The target is a lactococcin 972 family bacteriocin from Kroppenstedtia.

Target sequence: MSLALALTFASVSSANAASGSVDLTDVAPLKSDAVTPFSENVGGGTWDYGTRLVNFGTQKEVYSNYYHATKNHGSTAQIGTKSNSSCVRPKSTSYASARGGLFDSTRAFWNTSCKP

Starting nanobody, numbered sequentially: EVQLVESGGGLVQTGGSLRLSCTASGSISSLNGMGWYRQVPGTQYELVAGIFRSGSTIYEDSVKGRFTISRDNAKNTLYLQMNSLKPEDTGMYYCAGEDGVTGKDSWGQGTQVTVSS

The predicted pose of the binder on its target:
């Protein structure tokens, strides 16, 4: 289990960055109903993201949820060819999720630059 | 589309070992990943083990430490070494591969594993 994967993508981003992302392709997905495996303070907000098994382990869901108290903000979940995004005003959580193949390329994003 | 054929199943006593093979009709090195799934009597399919293109592996908790997934790209073959078998491991075992170019999954027809007490 590589602890460094999450630290190298999310924790090296500065608190003042306008966006960030993490590669979750090889991260072992949690079983259905599992809690969020990653929660980080980035860009002045709180970012919860991860992957989980769905459809009896034949698919994977990626999610990217980002909250910011003072800025318009958003999140994106990408898996395979699918990409879902959300952009919200302050004091709401941006929720994004997508489903694809278990072995698909998988990435989560946050930003404070989108306009709702 | 890659075609997959499983082999190596059979009847084995508790504590025994089996090695499953899955031979592909084409190159497996270009797949996003491959996995072994099983359907235990009275249950839905479950992922047993997976191997990503990168070589990274994942395992279902109940088999971790007992089963090993591996591949031989030169032989276009995926393996599942199953040690310390238990009656709970009984089921039909399927090989599946995910094609990163086409986005299509390929599945074998399965090989039966039966573990007697």
């Amino acid at each position: 289990m590589s602890l460094a994967l999450a630290l190298t993508f999310a924790s090296v981003s500065s608190a003042n960055a306008a966006s960030g992302s993490v590669d979750l392709t090889d991260v072992a997905p949690l079983k259905s109903d599992a809690v969020t495996p990653f929660s980080e303070n980035v860009g002045g907000g709180t970012w919860d993201y991860g992957t989980r098994l769905v459809n009896f382990g034949t698919q994977k869901e990626v999610y990217s949820n980002y909250y910011h108290a003072t800025k318009n903000h958003g999140s994106t979940a990408q898996i395979g060819t699918k990409s879902n995004s959300s952009c919200v005003r302050p004091k709401s959580t941006s929720y994004a999720s997508a489903r694809g193949g278990l072995f698909d390329s998988t990435r989560a994003f946050w930003n404070t630059s989108c306009k709702p | 589309e890659v075609q997959l054929v499983e082999s190596g199943g059979g009847l084995v006593q508790t504590g025994g070992s089996l090695r499953l093979s899955c031979t592909a009709s084409g190159s497996i090195s270009s797949l996003n990943g491959m996995g072994w799934y099983r359907q235990v009597p009275g249950t839905q399919y479950e992922l047993v083990a997976g191997i990503f293109r990168s070589g990274s592996t994942i395992y279902e908790d109940s088999v971790k430490g007992r089963f090993t997934i591996s591949r031989d790209n030169a032989k276009n073959t995926l393996y599942l070494q199953m040690n310390s078998l238990k009656p709970e491991d009984t089921g039909m075992y399927y090989c599946a591969g995910e094609d990163g170019v086409t986005g299509k999954d390929s599945w074998g027809q399965g090989t039966q594993v039966t573990v007697s007490s």

All structures and binding outcomes here are computed predictions, not measurements.

I58E+E98L may render the binder far less potent than the starting design, our current lead. The model cannot place this variant reliably. In the lead, binder I58 rests against target A28 and L102, while binder E98 touches target G101 and F103 and hydrogen-bonds to the F103 backbone. One change puts charge beside hydrophobic residues, and the other removes a polar anchor.

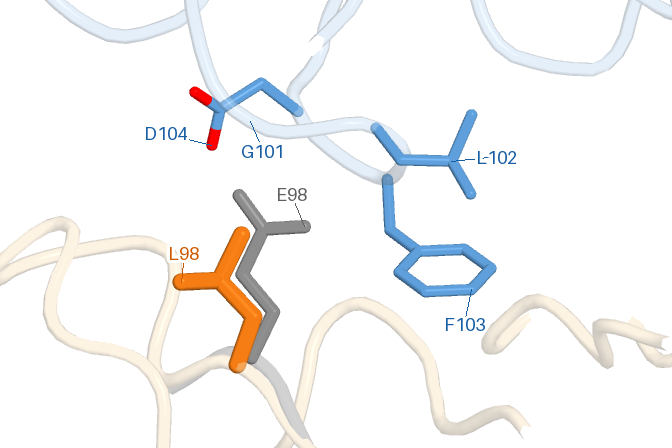
E98L overlaid on the lead's pose near target G101 to D104, with the old side chain gray, the new one orange and the target blue. The close-ups each come from a single predicted structure, whose polar contacts are dashed; the description keeps to bonds found in a majority of the models.

As I read the prediction, G50A+F52L is a large loss for binding. No dependable pose emerges. Binder G50 grazes target F103, and binder F52 lies against target D26 and F103. Alanine may crowd that ring, while leucine lacks a flat aromatic face.

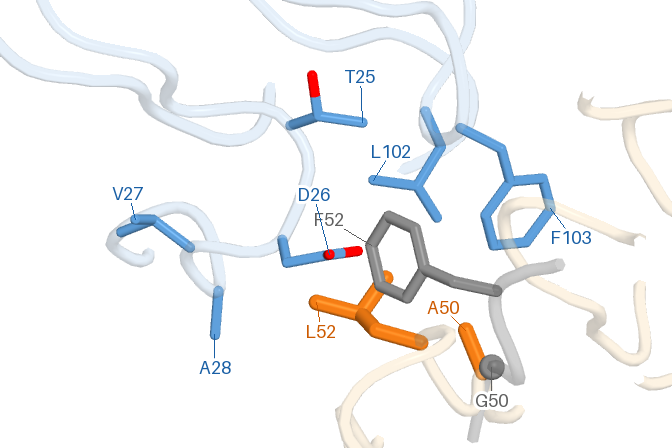
G50A+F52L near target D26, L102 and F103.

Next is F52M+I58E+E98I. Predicted verdict: a heavy loss. The placement is uncertain, but three binder side chains that met target L102 or F103 are replaced together, so none takes the blame alone.

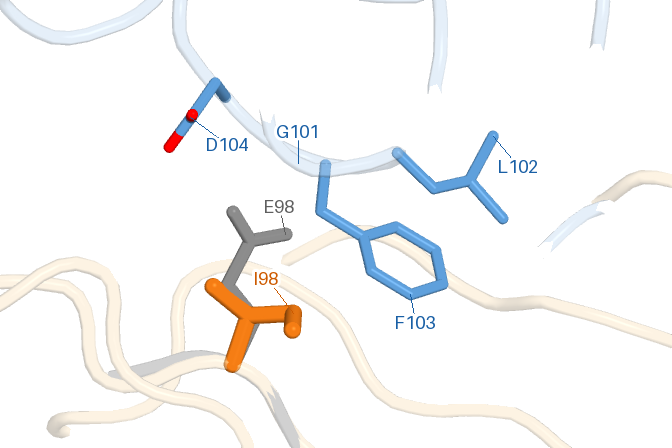
E98I overlaid on the lead's pose near target G101 to D104.

G33E+S56D is a steep regression from the current lead in predicted binding. The model settles on no pose. Binder G33 skims target F103 and binder S56 touches target D26, so the new acids could crowd the former and repel the latter.

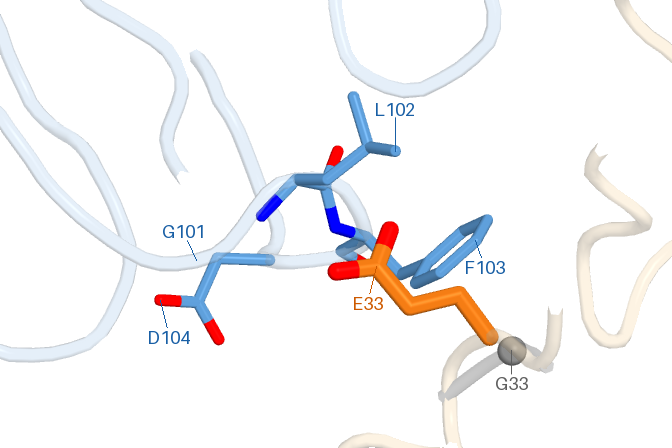
G33E overlaid on the lead's pose near target F103 and D104.

With G33A+G50A+S54T, predicted binding goes sharply down. Each change adds just one methyl group, yet the pose becomes unreliable. Both binder glycines border target F103, and binder S54 hydrogen-bonds to target D26, which suggests little spare room in at least one of these places.

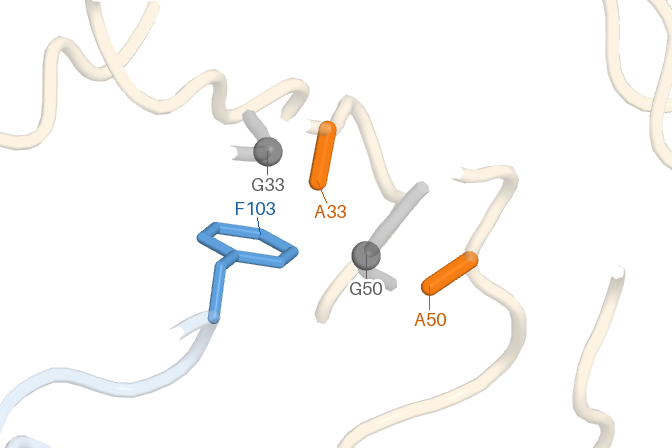
G33A+G50A beside target F103.

F52M+S56D may leave the binder much weaker than the current lead. There is no trustworthy complex to inspect. Plausibly, flexible methionine supports target F103 less well than a ring does, or the aspartate repels target D26.

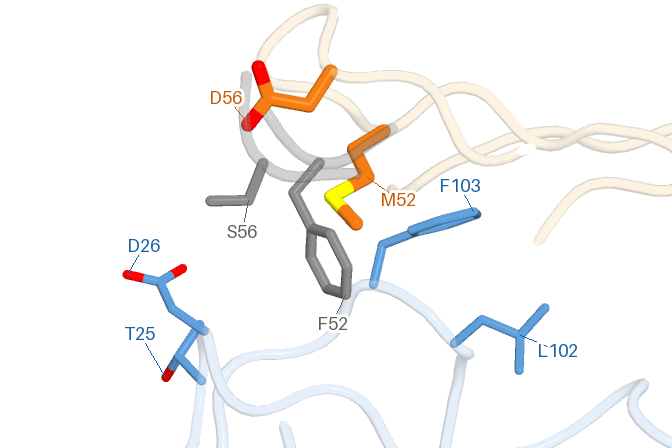
F52M+S56D near target D26 and F103.

I read I51A+S54R+E98L as a major predicted loss. The pose shifts. Binder R54 forms a salt bridge with target D26, and position 51 still only brushes target F103. Binder L98 touches F103 without the glutamate's backbone hydrogen bond, and binder N32 trades its bond to target D104 for one to the F103 backbone. An attractive charge pair does not guarantee a better interface.

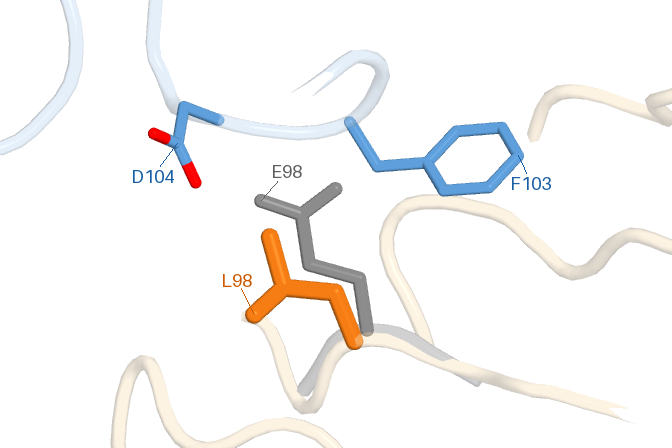
E98L near target F103 and D104, with the old binder overlaid on the new pose.

Now take G35I+E98Y. Predicted verdict: a large loss. The model finds no convincing arrangement. Binder G35 lies at the edge of target F103, where a branched side chain may not fit, although the simultaneous change at 98 prevents a clean test.

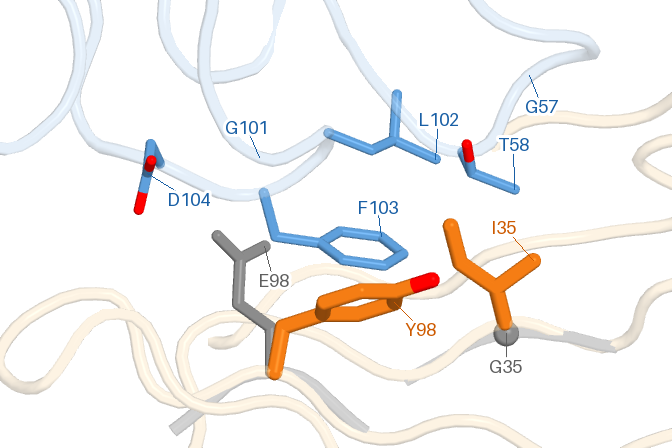
G35I+E98Y overlaid on the lead's pose near target T58, F103 and D104.

For F52W+S56Y, the prediction is a severe regression from the current lead. Binder W52 keeps target D26 and F103, adds P29 and L102, and hydrogen-bonds to the T25 backbone. Binder Y56 moves from D26 to target A28. However, the pose shifts, breaking the hydrogen bonds from binder N32 to target D104 and from binder Y37 to the target G57 backbone. The larger rings seem to win local contacts at the expense of the overall fit.

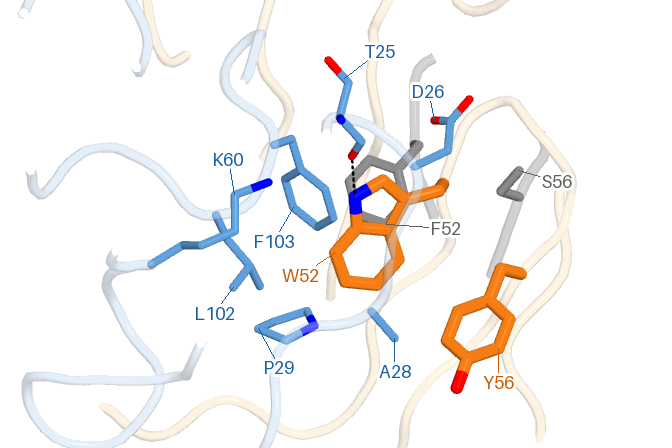
F52W+S56Y near target T25, D26, A28, P29 and F103.

Under G50P+S54N, expected binding falls a long way. Binder P50 presses on target F103, which glycine only grazed, while N54 touches target D26 without serine's hydrogen bond. Binder N32 and Y37 also lose their bonds to target D104 and G57. Filling the space beside F103 may disturb these anchors.

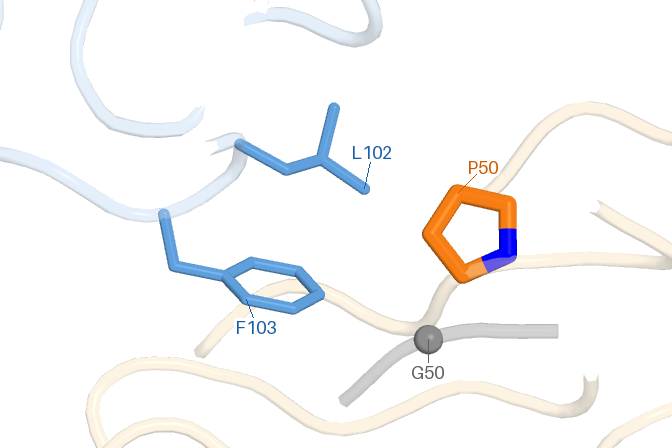
G50P beside target L102 and F103.

E98Y+V101A+D105L may make the binder more potent than the current lead. Binder Y98 keeps target G101 and F103 and hydrogen-bonds to target D104, replacing an acid that sat near that like charge, though binder N32 loses its own bond to D104. Binder L105 reaches target T58, where aspartate made no lasting contact. Binder position 101 has no steady contact before or after. Credit cannot be divided, and all three changes enter the new lead. Since tyrosine is tolerated here, G35I looks the likelier problem in the earlier pair.

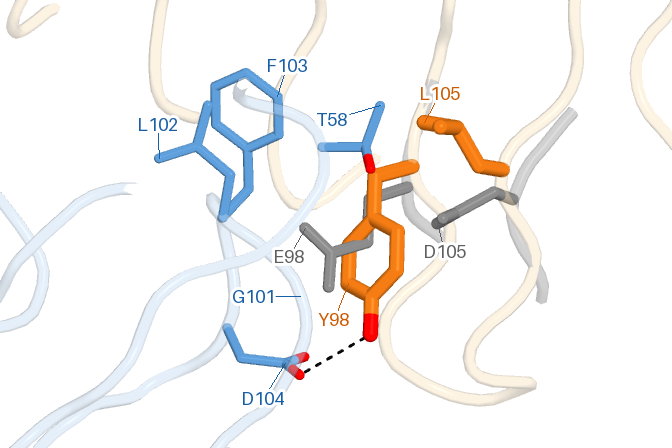
E98Y and D105L near target T58, F103 and D104.

To my eye, the prediction for F52V+L105T is a large loss. The pose is no longer dependable. In the lead, binder F52 spans target T25, D26 and F103, and L105 meets target T58. Both replacements are shorter and may fall short of those partners.

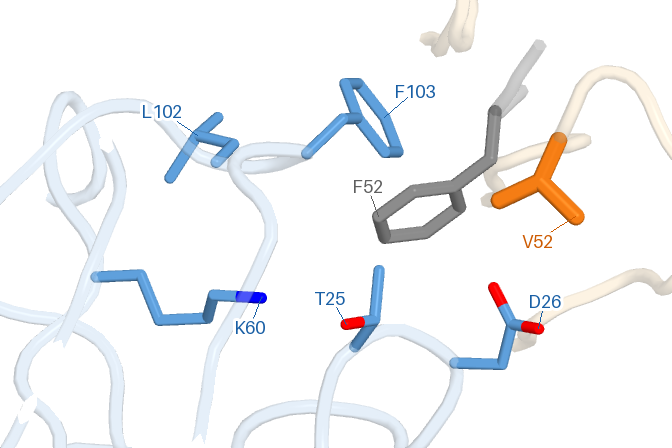
F52V near target T25, D26 and F103.

Consider G50L+Y98F. Predicted verdict: a substantial loss. The binder cannot be placed with confidence. Leucine adds bulk beside target F103, and phenylalanine lacks the hydroxyl that likely supplies the bond to target D104. Either could matter.

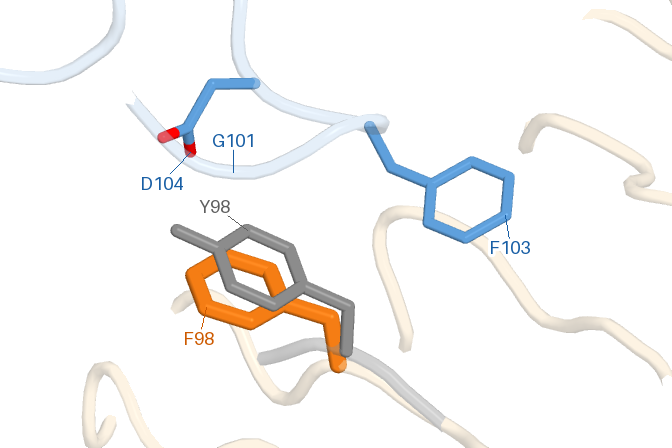
Y98F overlaid on the lead's pose near target G101, F103 and D104.

M34V+G35Y+F52I is predicted to fall far behind the current lead. No reliable complex forms in the model. Binder M34 and G35 lie on the fringe of target F103, so this design probably crowds one side of that ring while withdrawing aromatic support at 52.

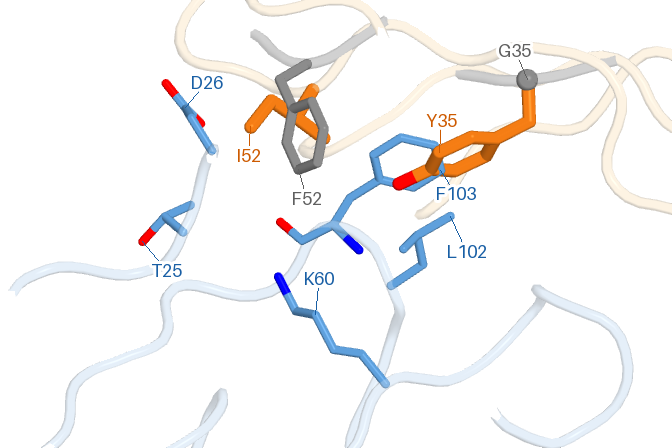
G35Y and F52I overlaid on the lead's pose near target D26 and F103.

With G33D+F52I+S54D, computed binding drops steeply. The pose is unresolved. Besides losing the ring at 52, the binder gains acids beside target F103 and D26, an unpromising match for a surface already carrying D26 and D104.

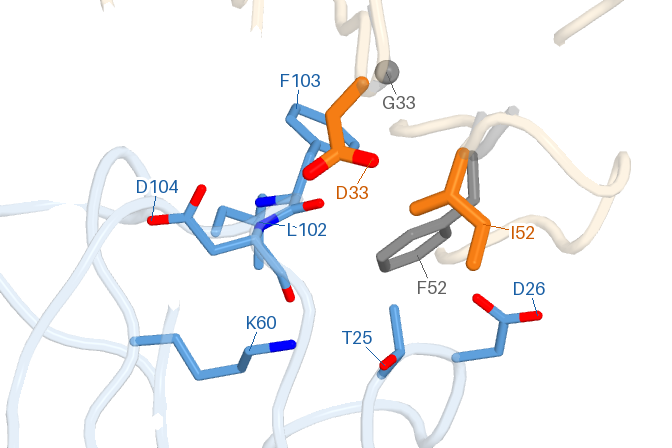
G33D and F52I overlaid on the lead's pose near target D26, F103 and D104.

F52Y+I58V may render the binder far less potent than the current lead. Even these conservative changes leave its placement doubtful. An added hydroxyl may not fit near target D26 and F103, or valine may cover target A28 and L102 less well, but the contacts cannot settle it.

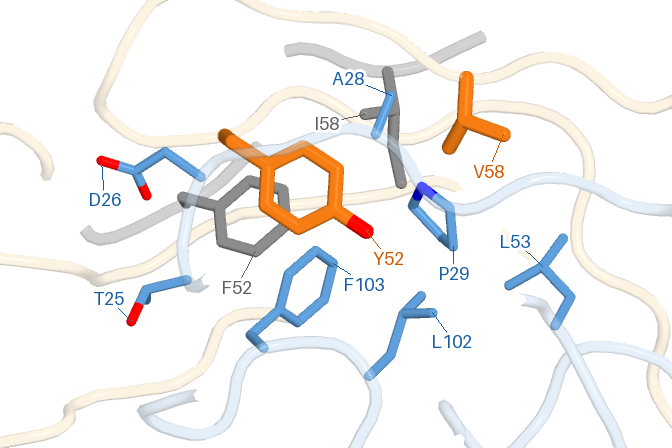
F52Y+I58V near target D26, A28, L102 and F103.

The way I see the prediction, I58L+Y98E is a gain for binding. The restored binder E98 hydrogen-bonds to the backbone of target L102, F103 and D104, and binder N32 regains its bond to D104. These bonds plausibly outweigh the nearby like charge. Binder L58 leaves target A28 and L102 and merely skims P29, while binder S56 loses a hydrogen bond to target D26, so the leucine's contribution is unclear. Both changes carry into the new lead.

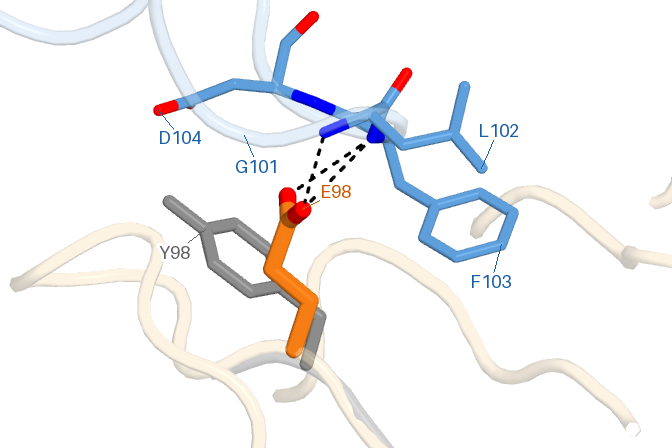
Y98E near target G101, L102, F103 and D104.

Now S54M+S56L+E98S. Predicted verdict: a large loss. Binder M54 touches target D26 without a hydrogen bond, and L56 moves to target V27 and A28. Binder S98 still meets target F103 but seems too short to bond with the loop's backbone, and binder N32 releases target D104. The added hydrophobic contacts apparently cannot replace the polar ones.

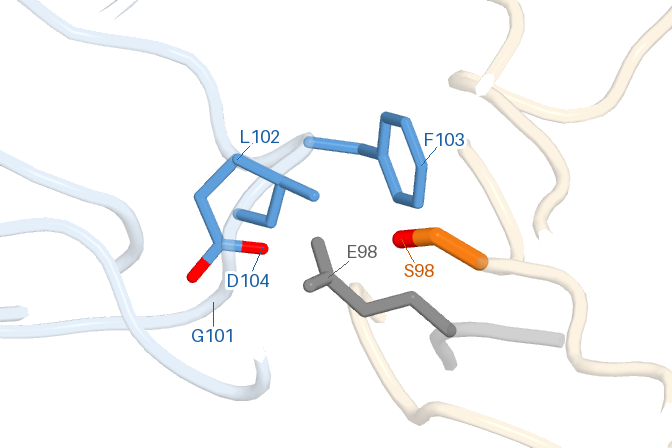
E98S near target G101, L102, F103 and D104.

The best design overall carries I58L+V101A+D105L relative to the start, with position 98 back to glutamate. It has better predicted binding than the start and a confidently modelled interface.

Final sequence: EVQLVESGGGLVQTGGSLRLSCTASGSISSLNGMGWYRQVPGTQYELVAGIFRSGSTLYEDSVKGRFTISRDNAKNTLYLQMNSLKPEDTGMYYCAGEDGATGKLSWGQGTQVTVSS

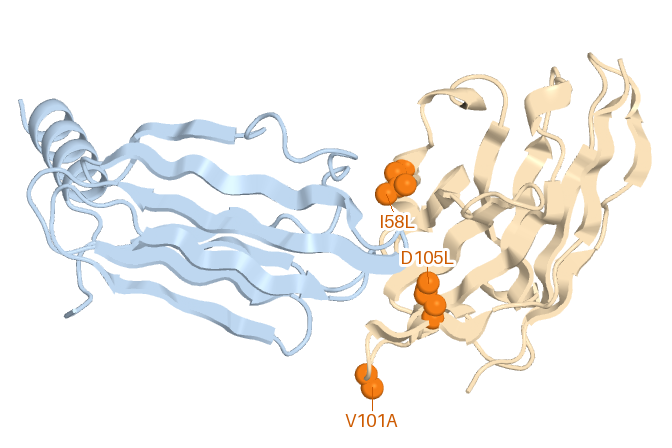
The final complex, with the target pale blue, the binder pale orange and the side chains of I58L, V101A and D105L as orange spheres.

The predictions favor a binder built around the target loop from G101 to D104. Keep phenylalanine at binder 52 against target F103, T25 and D26, and glycines at 33, 35 and 50, apparently to leave room for F103. Binder 98 needs a polar side chain with reach: glutamate bonds to the loop's backbone, and tyrosine can serve by bonding to D104. Binder N32 also holds D104, and L47 covers target L102.

At target D26, the predictions favor small, neutral serines at binder 54 and 56. Around target F56, G57 and T58, the binder framework supplies Y37, Q44, Y45 and W107, joined by the hydrophobic L105, while binder E60 pairs with target K31. Avoid extra bulk around F103, new acids near D26, and purely hydrophobic or very short residues at 98. Because every design combines changes, these preferences are inferred from patterns, and none rests on a single substitution.